Biochemist: How does an antibody grip a surface where greasy aromatic rings lie among charged side chains and exposed backbone? That is the problem posed by this lactococcin 972 family bacteriocin from Alloscardovia omnicolens.

Target: MLISLIPISSASAAEAWPNEGGHWIYGAIFPQAYSNYYHANRCHGSTVAASNKRLRTVDIAPGKWAEAHIWWYEGTAQYYYRVC

Starting Fv: VH: EVQLVESGGGLVQPDGSLRLSCAVSGYTIRSPANINWIRQAPGKGLEWVASVFLPSNINYNPSVKGRITISRDDSKNTFYLQMNSLRAEDTAVYYCARGFFLLIPNSKEVWGQGTLVTVSS VL: DIQLTQSPSSLSASVGDRVTITCRASQSVRDDGVDFLNWYQQKPGKAPKLLIYAASRLQSGVPSRFSGSGSGTDFTLTISSLQPEDFATYYCQQLSEDYSTFGQGTKVEIK

A model of the two together, with the target as the first chain:
């Protein structure tokens, strides 16, 4: 499984188009922190983590969103996307 | 500035259907947002109806028991609340609200002004 | 589900008074060290306005005379010096991952 990790300390809303392709949206909107990743052509996933909380999606088929959310009220969290 | 405007309310008979709209301006709904529908019967308190977290995390109040569905049209920057099999207890002002961003200074929760749904008995 | 009971249902107070409203949950609203409990103000004919989130955190633009306290099942909204514009109904709200509930409301009237 290919995993790309970009740790982001700021929890503001953000968008990116990673070099591996796809559309990555991550951030924190009370009361959740999220990491959502779409890839049209490849198996993929996403992860969000803070303190002892973590959600890592299962592998998601091409053409669907991988969606990871945790309950969170502070801005600092770690956000990840991956391709398979 | 971000604004939410509800519409589509009105008088409807029991077992009828209505579609409410929540038109968003000042940001694109493809961006993640916590959109909530809250209703308030005349002279009563607040009741949570449904939430959507973009792109797809959706939850409903059990009291609406499969009669209510959220959808969206990104080209119109609008969320919809489809209401079917309407009952007298569904009579209320319906609000949509958007959550706030935790680390953006001055980000605030935003509410529309509401749209009244009246189900005649 | 989690039921929220507010006390009192209504109260009457003078400008300058300290006002305290309580919210009791039928079970803990605490999740992973955080109390997901909000307070709202609603004036007649208007949409609700968020005052306090996560039990004690003030939303941007809310006057500092408002404060929230408590944890678990027992929560308090305090207005340290009541102003004429504070005439309103106040609601507590709990947030769970798949549903939310509101208290029945507390009406605050200015004498």
């Amino acid at each position: 499984m290919l995993i790309s990790l970009i740790p982001i300390s700021s929890a503001s809303a953000a968008e990116a188009w990673p070099n591996e392709g796809g559309h990555w949206i991550y951030g924190a909107i009370f009361p959740q922190a999220y990491s959502n990743y779409y890839h049209a052509n490849r198996c993929h996933g996403s992860t969000v983590a803070a303190s002892n909380k973590r959600l890592r999606t299962v592998d998601i088929a091409p053409g669907k969103w991988a969606e990871a959310h945790i309950w969170w009220y502070e801005g600092t969290a770690q956000y990840y996307y991956r391709v398979c | 500035e971000v604004q939410l405007v509800e519409s589509g309310g009105g008088l409807v008979q029991p077992d009828g259907s209505l579609r409410l709209s929540c038109a968003v301006s000042g940001y694109t709904i493809r961006s993640p947002a916590n959109i909530n529908w809250i209703r308030q019967a005349p002279g009563k308190g607040l009741e949570w109806v449904a939430s959507v977290f973009l792109p797809s995390n959706i939850n409903y109040n059990p009291s609406v028991k499969g009669r209510i569905t959220i959808s969206r049209d990104d080209s119109k920057n609008t969320f919809y609340l489809q209401m079917n099999s309407l009952r007298a207890e569904d009579t209320a002002v319906y609000y949509c609200a958007r959550g706030f961003f935790l680390l953006i200074p001055n980000s605030k929760e935003v509410w529309g002004q509401g749209t009244l749904v009246t189900v005649s008995s | 589900d989690i039921q929220l009971t507010q006390s009192p249902s209504s109260l009457s107070a003078s400008v300058g008074d300290r006002v305290t409203i309580t919210c009791r949950a039928s079970q803990s609203v605490r999740d992973d060290g955080v109390d997901f409990l909000n307070w709202y103000q609603q004036k007649p004919g208007k949409a609700p306005k968020l005052l306090i989130y996560a039990a004690s955190r003030l939303q941007s633009g809310v006057p500092s005379r408002f404060s929230g306290s408590g944890s678990g099942t027992d929560f308090t909204l305090t207005i340290s010096s009541l102003q004429p514009e504070d005439f309103a109904t106040y609601y507590c709200q709990q947030l769970s991952e798949d549903y939310s509930t509101f208290g029945q409301g507390t009406k605050v009237e200015i004498k």

Structural biologist: All structures and binding changes here come from computation, not the bench. Numbering runs sequentially along each chain; antibody residues carry VH or VL, and unprefixed residues are the target's. Initially, VH CDR3 pairs with the backbone of Ala28 and Phe30, VH CDR2 reaches Glu67, and VL covers Phe30, Trp71 and Tyr73. Each mutant is built on, and compared with, the current lead.

Biochemist: True or false: VH Phe101→Tyr/Leu103→Asp favors binding.

Structural biologist: True, by prediction, so it becomes the current lead. In CDR3, VH Tyr101 keeps the old ring's contacts with Ala13 and Ile29. VH Leu103 only grazes Ser10 and Gly75, and the aspartate grazes Ser12, Ala28 and Tyr79. A polar group may suit this loosely packed spot, but the contacts explain little.

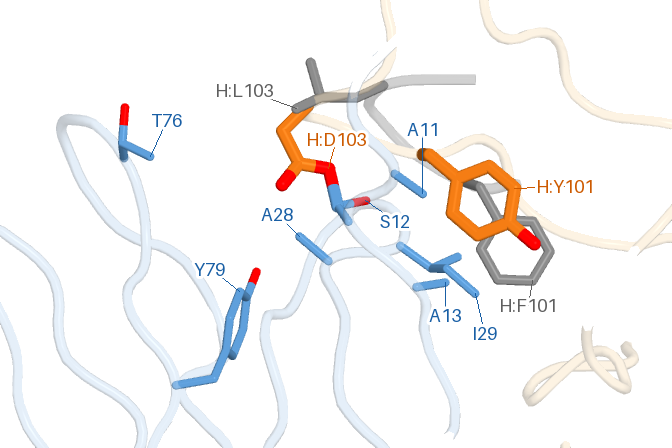
VH Phe101→Tyr/Leu103→Asp near Ala13, Ala28 and Ile29, with old side chains gray, new ones orange and target residues blue. Dashes in these pictures mark polar contacts in a single prediction; the text follows the consensus of the predictions, so the two can differ.

Biochemist: Does VH Ala33→Leu/Phe53→Leu/Leu54→Gly with VL Asp31→Tyr weaken or strengthen the grip?

Structural biologist: It strengthens the predicted grip, and all four carry forward. In the CDR1 loops, VH Leu33 reaches Ile25 as well as Tyr34, and VL Tyr31 packs against Trp71, which aspartate hardly touches. That added nonpolar contact plausibly outweighs CDR2's losses: packing on Ile29 and Gln32 at VH 53, and a backbone hydrogen bond to Asn36 at VH 54.

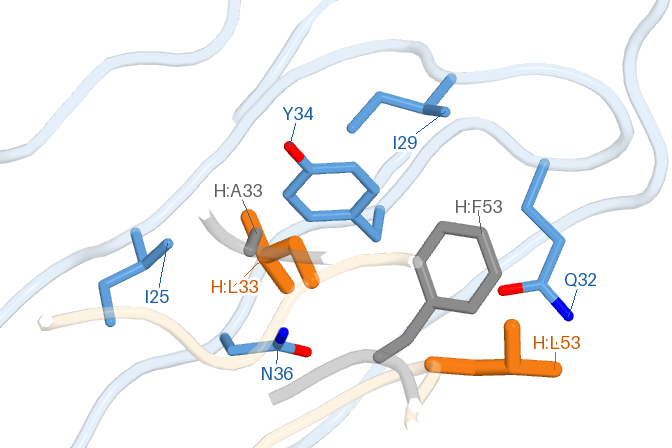
VH Ala33→Leu/Phe53→Leu beside Ile25, Ile29, Gln32 and Tyr34.

Biochemist: Does VH Leu102→Val/Asp103→Glu with VL Tyr31→Phe/Tyr53→His bind better?

Structural biologist: No, predicted binding is worse. The shorter VH Val102 keeps its backbone bond to Ala28 but loses Ile29, Trp72 and Gly75. VH Glu103 trades Ser12 and Thr76 for Ile8 and the Ala77 backbone. VL Phe31 leaves Trp71, while framework VL His53 still meets Phe30. Thinner packing may be the cost.

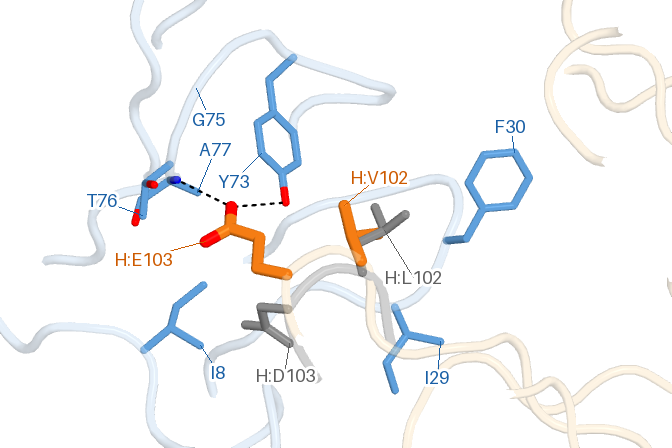
VH Leu102→Val/Asp103→Glu with Ile8, Phe30, Tyr73 and Ala77.

Biochemist: Estimate the effect of VH Arg30→Trp with VL Val34→Gln/Glu97→Leu.

Structural biologist: It likely maintains binding, so the current lead stays. VH Trp30 loosens arginine's contact with Glu15, and VL Gln34 meets Tyr73 as valine does. In CDR3, VL Leu97 exchanges hydrogen bonds to His69 and Trp71 for packing on Trp71. Extra VL contacts with Phe30 and Tyr73 may compensate.

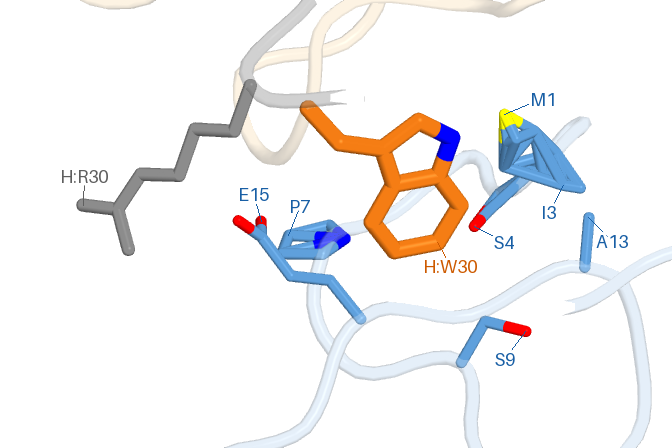
VH Arg30→Trp near Ala13 and Glu15, with the old binder laid onto the new pose.

Biochemist: Should VH Asn34→Ser/Gly54→Tyr/Phe100→His/Asp103→Pro keep, gain or lose binding?

Structural biologist: It is expected to lose a great deal. No reliable pose emerges, so the new contacts are unknown. In the current lead, VH Asn34 and VH Phe100 both bond to the Phe30 backbone, VH Gly54 skims Asn36 and Glu67, and VH Asp103 meets Ser12 and Thr76. Proline might distort CDR3, but no single cause stands out.

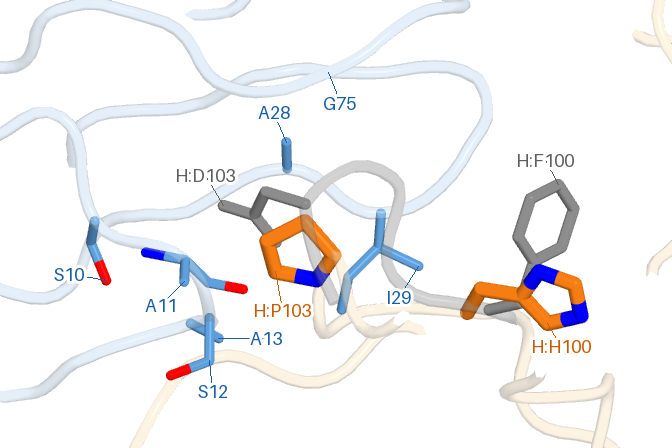
VH Phe100→His/Asp103→Pro near Ser12, Ala28 and Ile29, with the mutant laid onto the earlier design's pose.

Biochemist: Tell me whether VH Leu33→Gly/Asp103→Phe gains or loses affinity.

Structural biologist: It loses predicted affinity. VH Gly33 gains a backbone hydrogen bond to Gln32 but has no side chain to cover Ile25 and Tyr34, and neighboring VH Asn34 lets go of Ile29. VH Phe103 spreads over Ser10, Ala28, Gly75 and Thr76, small residues that may offer a ring little reward.

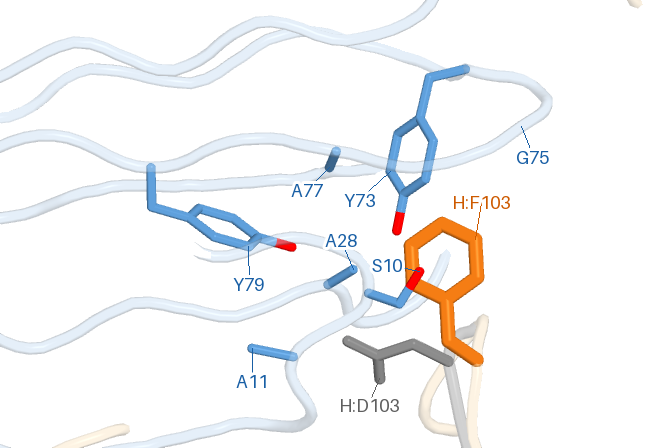
VH Asp103→Phe among Ser10, Ala28 and Gly75.

Biochemist: True or false: VH Leu33→Phe/Ile104→Val favors binding.

Structural biologist: False; predicted binding is about the same, and neither is kept. VH Phe33 covers Ile25 and Tyr34 just as leucine does, and VH Val104 retains isoleucine's contact with Ser12. Either sizeable hydrophobic residue seems to serve at VH 33.

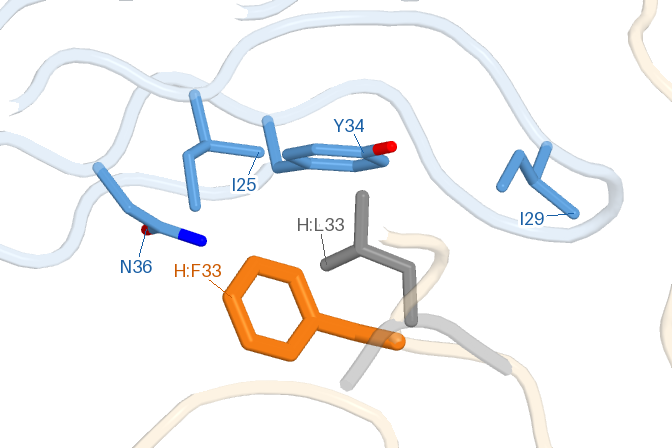
VH Leu33→Phe beside Ile25 and Tyr34.

Biochemist: Is the grip weaker or stronger with VH Phe100→Pro/Asp103→Gly and VL Tyr31→Asp?

Structural biologist: Far weaker in the prediction, and the pose shifts. VH Pro100 preserves the Phe30 contacts, but VH Gly103 gives up Ser12 and Thr76, VL Asp31 abandons Trp71, and VH Leu102 loses Trp72. Putting proline and glycine into CDR3 may alter its shape while VL loses an aromatic foothold.

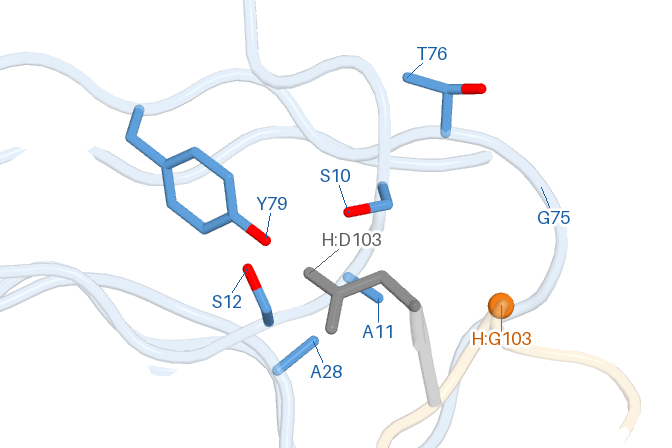
VH Asp103→Gly near Ala11, Ser12 and Thr76.

Biochemist: Does VL Asp32→Gly/Ala54→Gly improve binding?

Structural biologist: No, computed binding falls. In CDR1, VL Asp32 forms a salt bridge with Lys53 that glycine cannot make, and in CDR2, VL Gly54 lacks the methyl that rests on Phe30. Nearby VL contacts with Trp71 and Tyr73 also disappear, perhaps because CDR1 loosens.

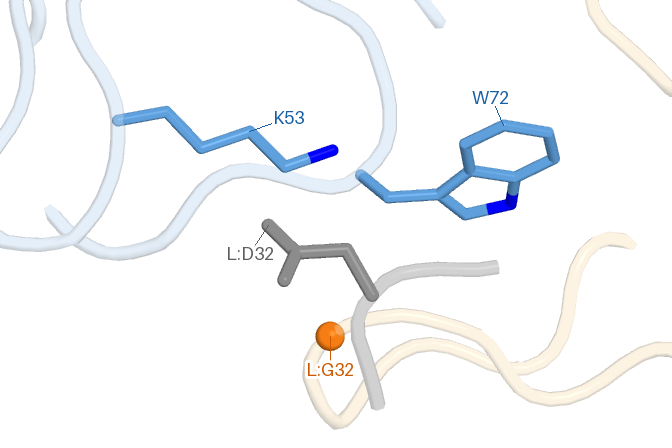
VL Asp32→Gly with Lys53 and Trp72.

Biochemist: Does VH Gly54→Lys/Ser56→Leu with VL Phe36→Tyr improve, impair or maintain binding?

Structural biologist: It likely impairs it. VH Ser56 hydrogen-bonds to Glu67 through both backbone and side chain; leucine merely leans on that acidic residue, a plausible penalty. VH Lys54, like glycine, makes only glancing contacts, and VL Tyr36 keeps the ring's contacts with Phe30, Pro31 and Trp71.

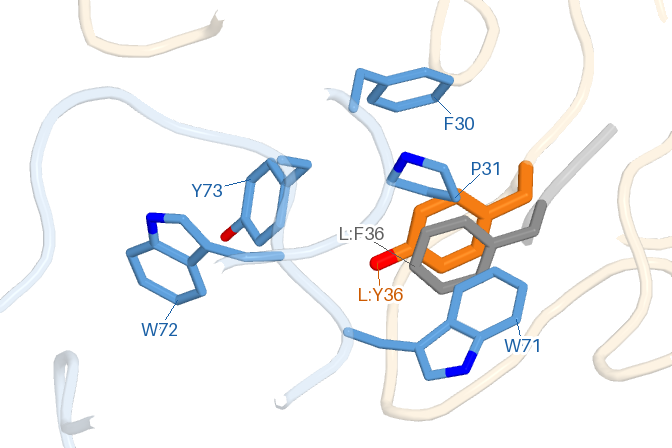
VL Phe36→Tyr against Phe30, Pro31 and Trp71.

Biochemist: What happens to binding with VH Arg30→Ser/Ser31→Gly/Phe100→Met?

Structural biologist: It is expected to gain, making this the current lead. VH Ser30 hydrogen-bonds to Glu15, where arginine only packs. VH Gly31 relaxes serine's contact with Ile25, and VH Met100 keeps the backbone bond to Phe30 without the ring's packing. The new hydrogen bond may help, but the contacts don't clearly account for the gain.

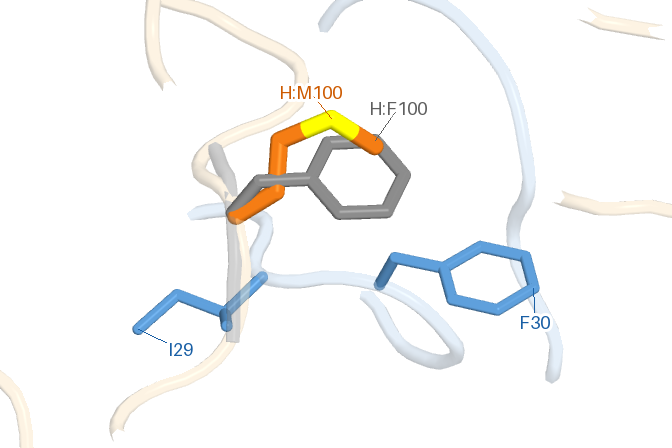
VH Phe100→Met beside Ile29 and Phe30.

Biochemist: Does affinity rise or fall with VH Ser56→His/Asp103→Arg and VL Arg57→Ser/Ser96→Leu?

Structural biologist: Predicted affinity falls sharply. VH Asp103 by now bonds to the Ala28 backbone and packs on Thr76; arginine does neither, and VH Leu102 loses its backbone bond to Gly75. VL Ser57 forfeits CDR2's salt bridge with Glu74. These polar losses look likeliest to matter, since VH His56 keeps the Glu67 bonds and VL 96 only grazes Trp71 either way.

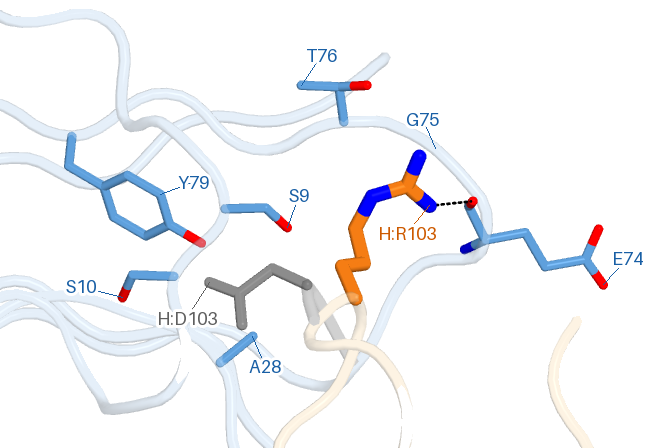
VH Asp103→Arg near Ala28, Glu74, Gly75 and Thr76.

Biochemist: True or false: VH Leu53→Phe/Gly99→Ala with VL Asp32→Val/Phe36→Met favors binding.

Structural biologist: False; it strongly disfavors predicted binding. VL Val32 cannot pair with Lys53. VH Ala99 adds a methyl against Ile29 and Phe30, possibly nudging CDR3, which loses its Gly75 bond and Thr76 contact. VH Phe53 still meets Gln32, and VL Met36 keeps phenylalanine's partners.

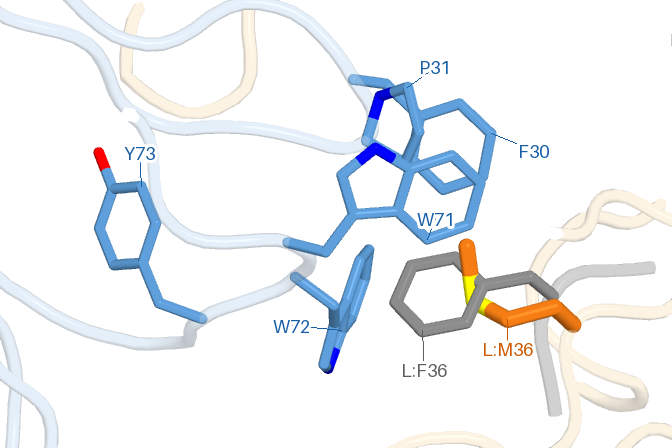
VL Phe36→Met against Phe30, Pro31 and Trp71.

Biochemist: Does VH Pro55→Val with VL Asn38→Val loosen or tighten the hold?

Structural biologist: It loosens the modelled hold. VH Val55 retains Trp65 and gains a backbone bond to Glu67, but loses proline's contact with Asn36. VL Val38 presses on Phe30, which asparagine only brushes. That may unsettle the fit, as VL Ala54 leaves Phe30, VL Tyr31 leaves Trp71, and VH Leu102 loses its Gly75 bond.

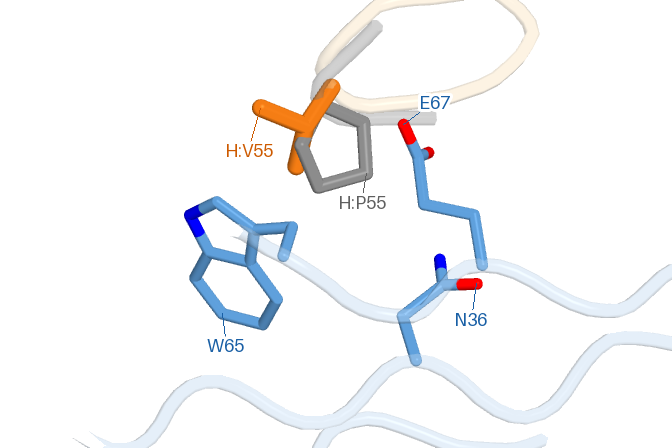
VH Pro55→Val with Asn36, Trp65 and Glu67.

Biochemist: Does VH Ser30→Arg/Met100→Lys/Ile104→Val bind better?

Structural biologist: No, predicted binding stays about level, and the current lead stands. VH Arg30 swaps serine's hydrogen bond to Glu15 for a salt bridge and touches His23. VH Lys100 keeps the backbone bond to Phe30 and packs against it, while VH Val104 picks up Ser12. Extra contacts need not mean a better interface.

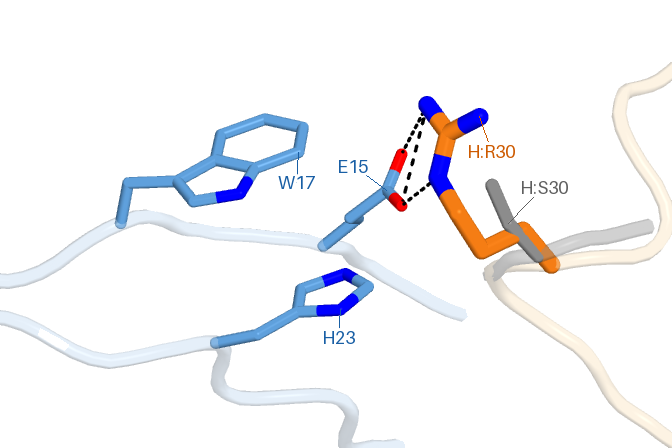
VH Ser30→Arg near Glu15 and His23.

Biochemist: What is your estimate for VH Ser30→Asn/Asp103→Ile with VL Glu97→Leu?

Structural biologist: It likely impairs binding. VH Asn30 loses the Glu15 hydrogen bond. VH Ile103 meets Ile8 instead of bonding to Ala28, and VH Leu102's Gly75 bond goes too. VL Leu97 trades a His69 hydrogen bond for broader packing; it appears in an earlier neutral mutant, so the VH changes are more suspect.

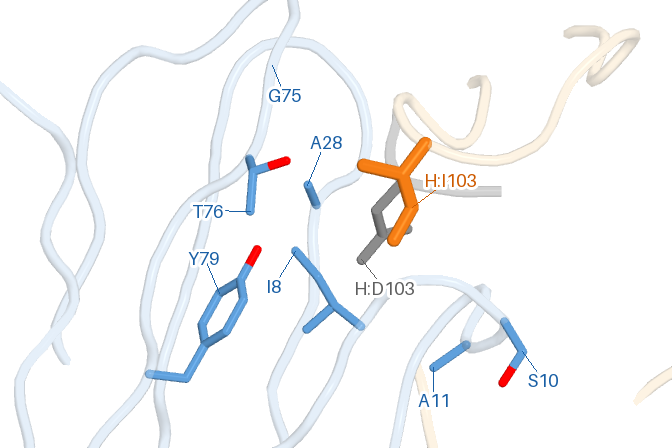
VH Asp103→Ile with Ile8, Ala28 and Thr76.

Biochemist: Should VL Tyr31→Arg/Phe36→Leu/Arg57→Ile keep, gain or lose binding?

Structural biologist: It is expected to keep about the same binding, so it isn't adopted. VL Arg31 packs on Trp71 as tyrosine does, and VL Leu36 holds Phe30 and Trp71 while losing Pro31. VL Ile57 exchanges the Glu74 salt bridge for packing on Tyr73, so that bridge seems replaceable.

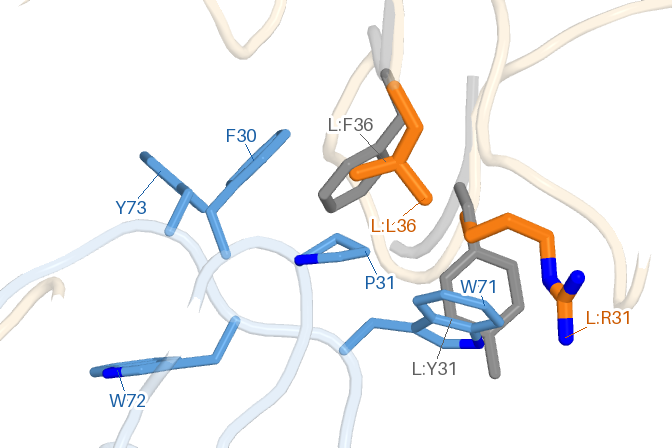
VL Tyr31→Arg/Phe36→Leu near Phe30, Pro31 and Trp71.

Biochemist: Which design comes out best?

Structural biologist: The current lead, combining VH Arg30→Ser/Ser31→Gly/Ala33→Leu/Phe53→Leu/Leu54→Gly/Phe100→Met/Phe101→Tyr/Leu103→Asp with VL Asp31→Tyr. It is predicted to bind far better than the start, with a confidently modelled interface.

Final Fv: VH: EVQLVESGGGLVQPDGSLRLSCAVSGYTISGPLNINWIRQAPGKGLEWVASVLGPSNINYNPSVKGRITISRDDSKNTFYLQMNSLRAEDTAVYYCARGMYLDIPNSKEVWGQGTLVTVSS VL: DIQLTQSPSSLSASVGDRVTITCRASQSVRYDGVDFLNWYQQKPGKAPKLLIYAASRLQSGVPSRFSGSGSGTDFTLTISSLQPEDFATYYCQQLSEDYSTFGQGTKVEIK

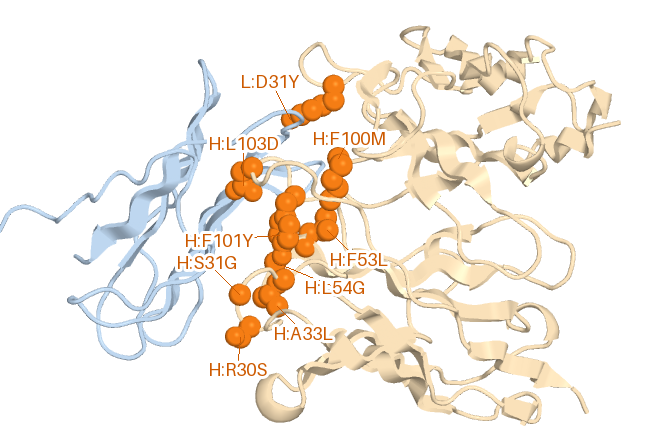
The final complex, target pale blue and binder pale orange, with side chains that differ from the start as orange spheres.

Biochemist: So what does this target want?

Structural biologist: Mutations always come in groups, so individual preferences are inferences. The predictions favor a VH CDR3 that pairs with the backbone of Ala28, Phe30 and Gly75, with VH Leu102 filling the hydrophobic patch and a short acid at VH 103; every mutant replacing that aspartate fares worse. VH 100 accepts phenylalanine, methionine or lysine.

Around that core, they favor a sizeable hydrophobe at VH 33, tyrosine or arginine at VL 31 against Trp71, and nonpolar cover for Phe30 from VL 36 and VL 54. The polar anchors are VL Asp32 for Lys53 and hydrogen-bonding side chains at VH 56 for Glu67 and, less critically, VH 30 for Glu15. They argue against adding proline or glycine to VH CDR3, crowding Phe30 from VH 99 or VL 38, and stripping the charge from VL 32.